Scientist: The site on this NADPH-dependent FMN reductase from Spirochaetota mixes exposed hydrophobic side chains with charged groups and open loop backbone. How does a minibinder cover such a surface when the polar groups it buries must give up their water?

The target sequence: MKILGINGSPRKNGNTRTIISCMLEGVRKAGGEAEYIHLPSYHIEGCIGCEKCRKEKRCTQFFDGMQLLYPKIEKADGIILGSPTYNYNMTPWMKAFIDRLYPYFDFSQQRPGPYSSRLSGKGKKALVFGVCEQIDPKEMGYTIVAMRDAIKVVGYEIFAELAFPAHFYPGSVAKDPSSREKAESAGKAFTASFQGTIA

The starting binder: MREEMKSIVRELLRELEGIEGVDENYLQFLKRAIQFIQDKDDMKDVIKEAINFLEQMKQELKDNPKAAKAIQKAIDILKEVESQ

Here is the predicted structure of the unmutated complex.
Amino acid sequence: MKILGINGSPRKNGNTRTIISCMLEGVRKAGGEAEYIHLPSYHIEGCIGCEKCRKEKRCTQFFDGMQLLYPKIEKADGIILGSPTYNYNMTPWMKAFIDRLYPYFDFSQQRPGPYSSRLSGKGKKALVFGVCEQIDPKEMGYTIVAMRDAIKVVGYEIFAELAFPAHFYPGSVAKDPSSREKAESAGKAFTASFQGTIA
Amino acid sequence: MREEMKSIVRELLRELEGIEGVDENYLQFLKRAIQFIQDKDDMKDVIKEAINFLEQMKQELKDNPKAAKAIQKAIDILKEVESQ
């Protein structure tokens, strides 16, 4: 089984990466395969709402790094979405990634109406987490809930939502054994959730 | 510029088809890239996109030295075309 760790932070070596790396180490220790993805490195354009994907069932508007991510998303069993809080929400890079999942939806002919996702019913699960500098996780605003609700409608069962407050400076998480242990344990538990009923 | 870019990507596609261990998805990406180059109007934007895409593709295939070398060659040629 395979889990993608998606880093929405513009910092290649910041706290979000450290947290994802700890989670992915937990995945590997539990016997899962793990792949790290730094979203800014993929140069993902925001969806422009052109609707070409209604017919094509894939994005034909941009030939950018998102194209490399579509087959990874389809093959993976789990996804971890990690973002620092930018103005009470996820980063623009995470938002662009999420918006570019639009090709997976199937809509009724009449709109508004029922819709579904071609990723639903495949046993896919998601873990979402946010990072903020404030001690109170409520200062994250919509960061976690926006990622959670978006990935849920794409077809993922939500395994967990985690907050990592009080981390502003790069390297802060690396110096915090409690946060590293929390992240590693979450990665192990996430991986175990795919193995079905052990008892 | 368009025809040069298509020729470079076609050559890369041919090289990768001959290299063991390259996931079929990468071959499909290059086929789609050729069509994308054909369909777009502004080759200055397209060449930058192509270079960035190939750089990330090379990183993903870094454990396949023959594939990484082929991709780097295509990147180098595209950068020469971009600078002209």

Colleague: We can compare each variant with the parent sequence, meaning the best design so far. All the structures and outcomes are computed predictions, untested by experiment.

Scientist: Take M57L, in binder helix 3. Met57 only grazes target Leu68. What does leucine do?

Colleague: The edit is computed to be neutral, so the parent sequence stays. Leu57 also just brushes Leu68, and exchanging hydrophobic residues at so marginal a contact probably matters little.

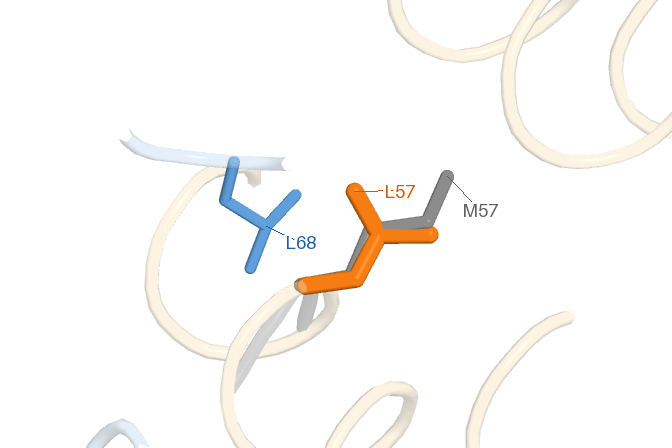
M57L beside target Leu68, with the old side chain gray, the new one orange and target residues blue. In every panel, a dashed line is a polar contact in that particular model; the discussion ignores those that don't recur across predictions.

Scientist: In the same helix, Phe53 rests against target Phe63 and Leu68. What about F53Y?

Colleague: It is computed to be unfavorable, and Phe53 stays. The position of Tyr53 cannot be predicted reliably, so contacts offer no explanation. Burying a hydroxyl without a partner is one possible cost.

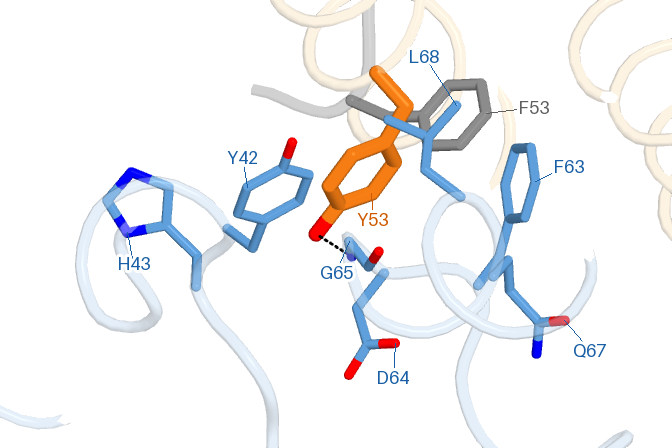
F53Y among target residues including Phe63, Asp64 and Leu68.

Scientist: Asn25, in binder helix 2, lies against target Pro71. How does N25D fare?

Colleague: This one is computed to be strongly favorable and enters the parent sequence. Asp25 forms a salt bridge with target Lys75, which a neutral amide cannot do, and that likely explains the gain. Elsewhere, binder Glu49 gains a hydrogen bond to the backbone of target Phe63, and binder Glu60 settles against target Tyr42.

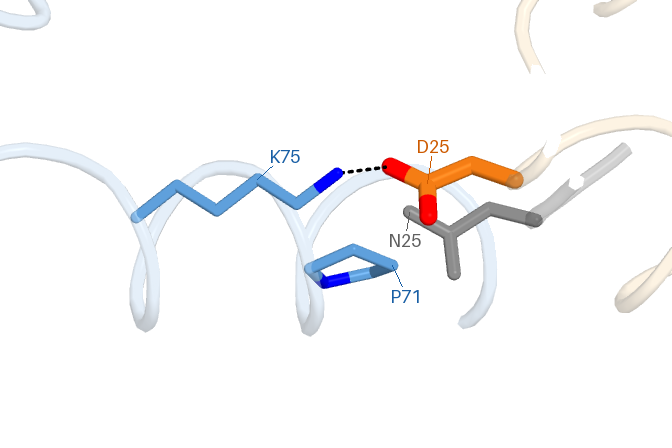
N25D with target Pro71 and Lys75.

Scientist: Further along helix 2, Ala33 touches target Phe63. What happens with A33L?

Colleague: It is computed to be favorable by a wide margin and is carried forward. Leu33 has the same partner, but its larger hydrophobic side chain probably covers the ring more fully than a methyl group does. Binder Glu60 also picks up contact with target Leu68.

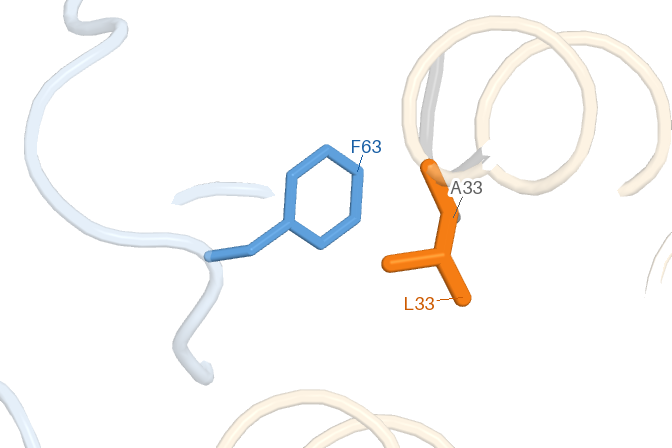
A33L beside target Phe63.

Scientist: That Glu60, in helix 3, touches target Tyr42 and Leu68, hydrogen-bonds to the tyrosine and forms a salt bridge with target Lys72. What of E60I?

Colleague: The edit is computed to be unfavorable and is dropped. Ile60 retains only the Leu68 contact, suggesting that hydrophobic packing does not make up for the lost polar interactions.

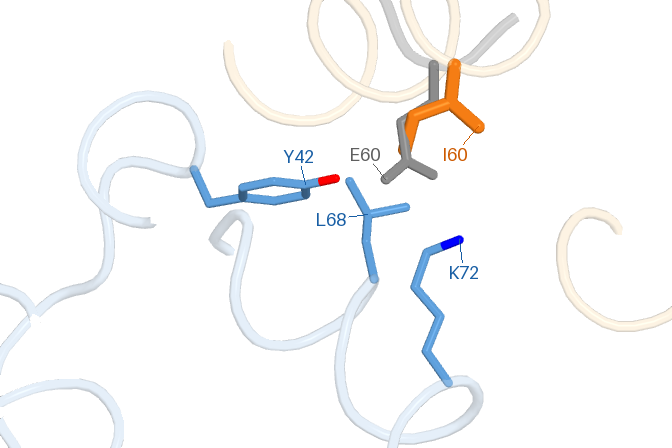
E60I with target Tyr42, Leu68 and Lys72.

Scientist: Consider R32L/F53M. Arg32, in binder helix 2, lies against target Phe63 and the like-charged Arg58, while binder Phe53 meets Phe63 and Leu68.

Colleague: Together they are computed to be strongly unfavorable, and neither is kept. Leu32 scarcely reaches the old partners, and Met53 leaves Leu68, lying along target Phe63, Asp64 and Gly65. Binder Glu49 also loses its backbone hydrogen bond. These losses may outweigh any relief from repulsion, though the two edits cannot be judged separately.

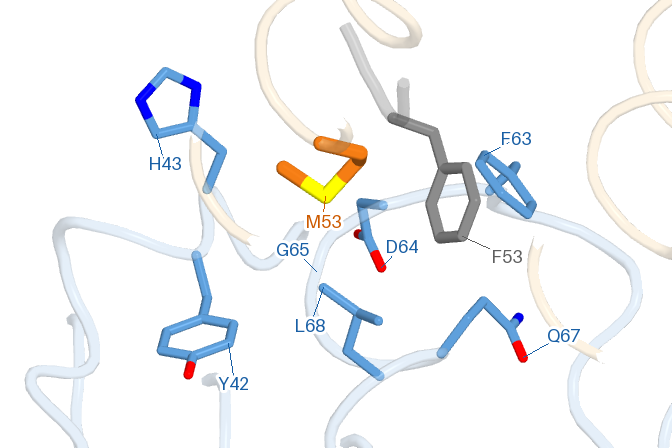
F53M among target residues including Phe63, Asp64, Gly65 and Leu68.

Scientist: And E49Q? In the parent sequence, Glu49 reaches from helix 3 to hydrogen-bond with the backbone of target Phe63.

Colleague: That is computed to be favorable, and Gln49 is adopted. It makes the same bond, while binder Lys40 loses one to the backbone of target Gln61, so the contacts do not explain the gain. Perhaps a neutral amide costs less to shield from water than a carboxylate.

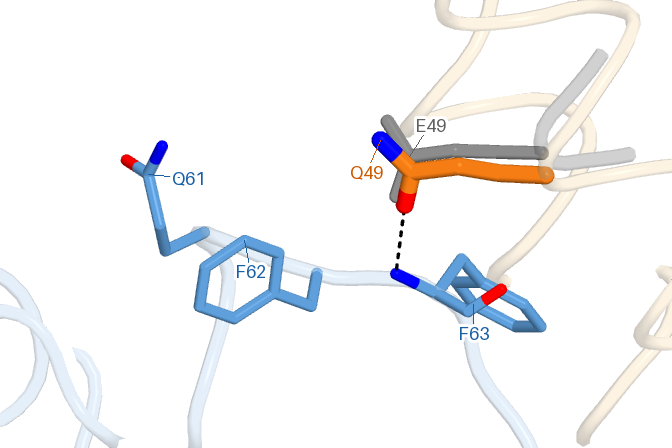
E49Q with target Gln61, Phe62 and Phe63.

Scientist: What does E60D do? Binder Glu60 engages target Tyr42, Leu68 and Lys72, and sits near the like-charged target Glu35.

Colleague: The shorter acid is computed to be unfavorable, so Glu60 remains. Asp60 preserves the Lys72 salt bridge but loses the Tyr42 hydrogen bond and the Leu68 contact. Reach seems to matter along with charge.

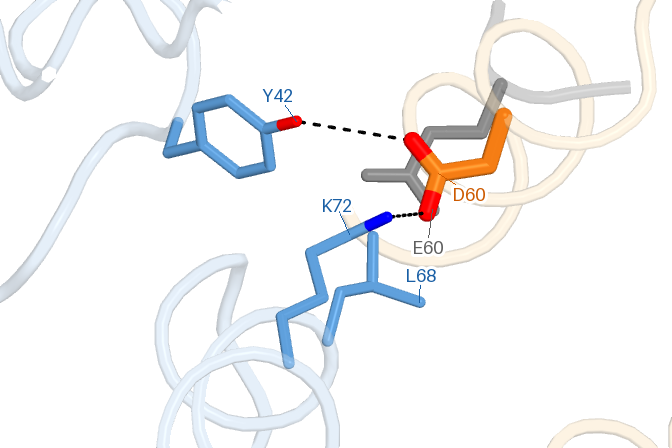
E60D with target Tyr42, Leu68 and Lys72.

Scientist: Binder Phe29, in helix 2, covers target Gln67, Leu68 and Pro71, and binder Phe53 now touches Phe63, Gln67 and Leu68. How about F29M/F53N?

Colleague: The pair is computed to be about neutral and is not retained. Met29 trades Pro71 for Phe63. Asn53 touches Phe63 and hydrogen-bonds to the backbone of target Asp64, while binder Met57 closes on Leu68. The new interactions may offset the loss of both rings.

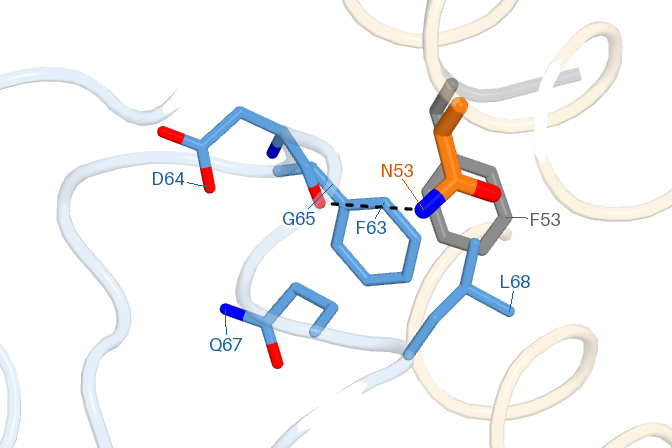
F53N among target residues including Phe63, Asp64 and Leu68.

Scientist: Take Q56Y/E60Y. Gln56, in binder helix 3, leans on target Tyr42 and Leu68, and binder Glu60 has its links to Tyr42, Leu68 and Lys72.

Colleague: This variant is computed to be unfavorable by a large margin, leaving the parent sequence unchanged. Tyr56 hydrogen-bonds to target His43 and touches Gly65 and Leu68. Tyr60 keeps the Tyr42 bond and the Leu68 contact, but has no salt bridge. That loss, or crowding by two large rings, could be responsible.

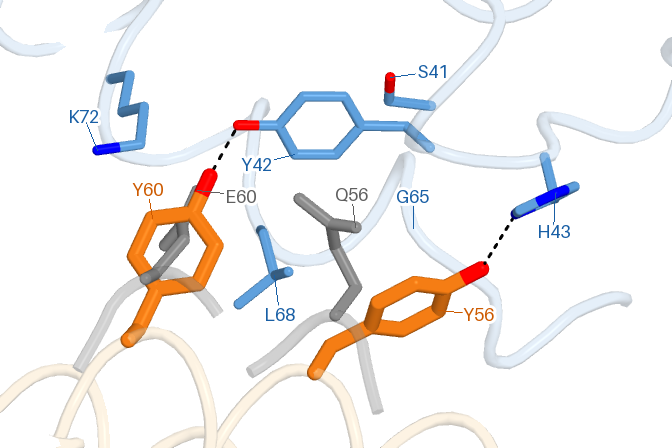
Q56Y/E60Y among target residues including Tyr42, His43, Leu68 and Lys72.

Scientist: What about F53W, where the binder's phenylalanine sits against target Phe63, Gln67 and Leu68?

Colleague: Tryptophan is computed to be strongly unfavorable and is set aside. It contacts target Phe63, Asp64 and Leu68, but binder Asp25 loses a contact with Pro71, and binder Glu60 one with Leu68. The bulkier ring may shift the helices on the target.

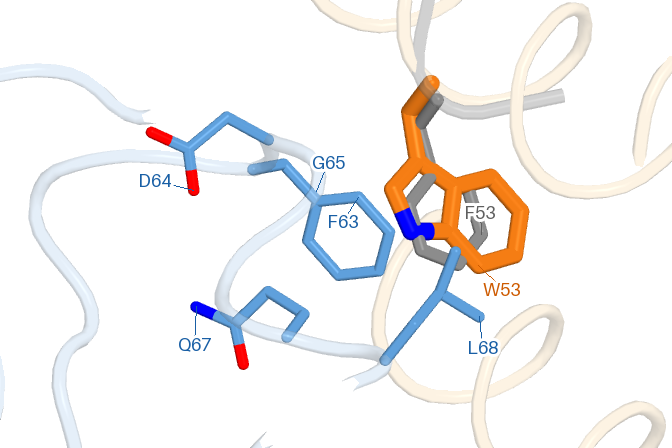
F53W among target residues including Phe63, Gln67 and Leu68.

Scientist: Lys40, in a binder loop, lies near the like-charged target Lys52, and Phe53 still meets target Phe63, Gln67 and Leu68. How does K40T/F53M come out?

Colleague: It is computed to be highly unfavorable, and both edits are dropped. Thr40 has no stable target contact, and Met53 again lies along Phe63, Asp64 and Gly65. Binder Gln49 loses its backbone bond, and binder Phe29 and Phe36 lose target Pro71 and Phe62, respectively. Methionine is suspect because both variants containing it fare badly, but neither isolates it.

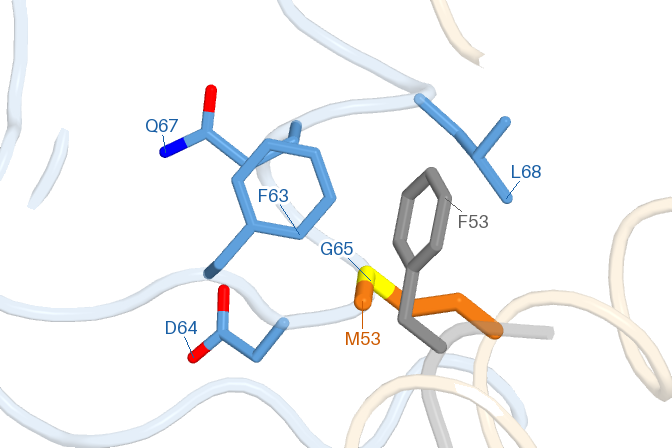
F53M with target Phe63, Asp64, Gly65, Gln67 and Leu68.

Scientist: And F53V, starting from those same contacts with target Phe63, Gln67 and Leu68?

Colleague: Valine is computed to be roughly neutral, so Phe53 stays. Val53 touches target Phe63, Asp64 and Leu68. Binder Phe29 shifts from Pro71 to Phe63, and binder Met57 meets Leu68, so neighbors may compensate for the smaller side chain.

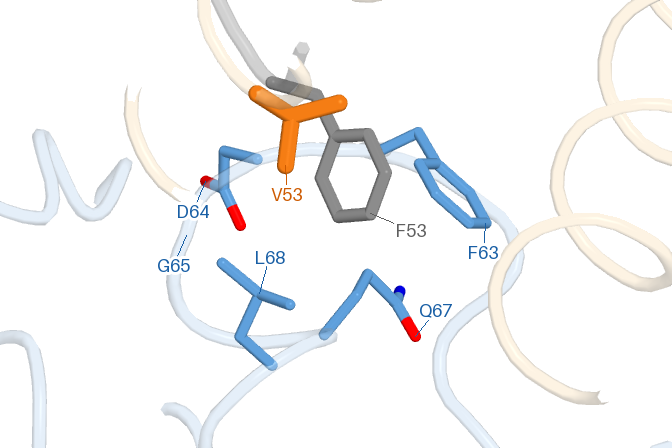
F53V among target residues including Phe63, Asp64 and Leu68.

Scientist: Consider F29I/R32Y. Binder Phe29 covers target Gln67, Leu68 and Pro71, and binder Arg32 adjoins target Arg58 and Phe63.

Colleague: The combination is computed to be favorable and becomes the parent sequence. Ile29 keeps the old partners and adds Phe63. Tyr32 still lies against Arg58 and Phe63, without the positive charge. Elsewhere, binder Asp23 pairs with target Lys75, and binder Met57 gains contact with Leu68 as Gln56 loses it. Broader packing and less repulsion are both plausible, but the credit belongs to the pair.

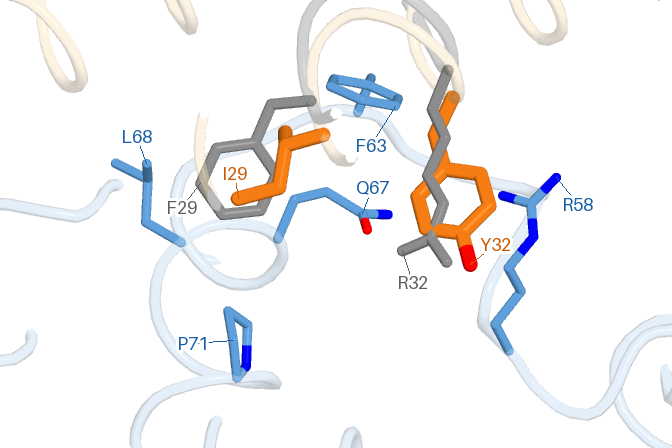
F29I/R32Y with target Arg58, Phe63, Gln67, Leu68 and Pro71.

Scientist: What of Y32E/Q56Y? Binder Tyr32 rests on target Arg58 and Phe63, while binder Gln56 now touches target Tyr42 and His43 and hydrogen-bonds to the Gly65 backbone.

Colleague: It is computed to be about neutral, and the parent sequence stands. Glu32 keeps both contacts, with no predicted salt bridge. Tyr56 lies against target His43, Asp64 and Gly65, without the backbone bond. The effects may be small or may cancel.

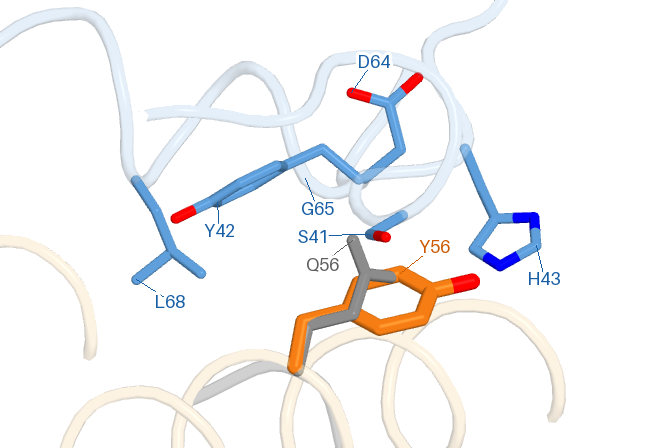
Q56Y among target residues including Tyr42, His43, Asp64 and Gly65.

Scientist: Which design ranks highest overall?

Colleague: The one carrying N25D/F29I/R32Y/A33L/E49Q. It is computed to be far more favorable than the start, and its interface is predicted with confidence.

Its sequence: MREEMKSIVRELLRELEGIEGVDEDYLQILKYLIQFIQDKDDMKDVIKQAINFLEQMKQELKDNPKAAKAIQKAIDILKEVESQ

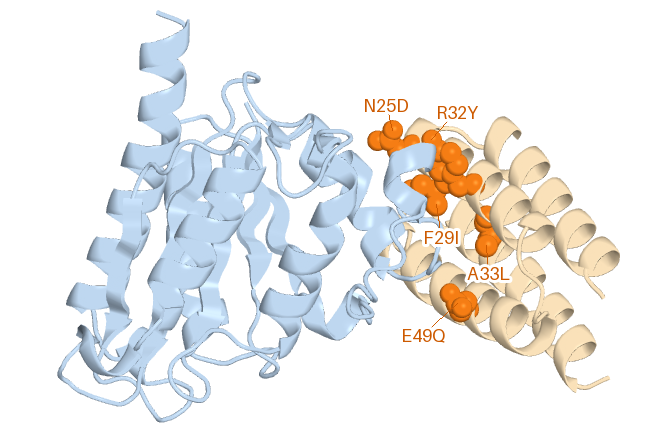
The whole final complex, with the target pale blue, the binder pale orange and side chains that differ from the start as orange spheres.

Scientist: So what does this target want from a binder?

Colleague: The predictions favor hydrophobic cover over target Phe63 and Leu68, supplied by binder Tyr26, Ile29, Leu33, Phe36, Phe53 and Met57. Leucine is much preferred to alanine at 33, and Ile29 is favored together with an uncharged Tyr32 beside target Arg58. Position 53 accepts phenylalanine or valine.

Around that patch, they favor matched polar groups on the binder: aspartate at 25 for target Lys75, a neutral amide at 49 for the Phe63 backbone, and glutamate at 60, long enough to reach both target Tyr42 and Lys72. They argue against shortening that glutamate or making it hydrophobic, against tyrosines at both 56 and 60, and against tyrosine, tryptophan or, less certainly, methionine at 53.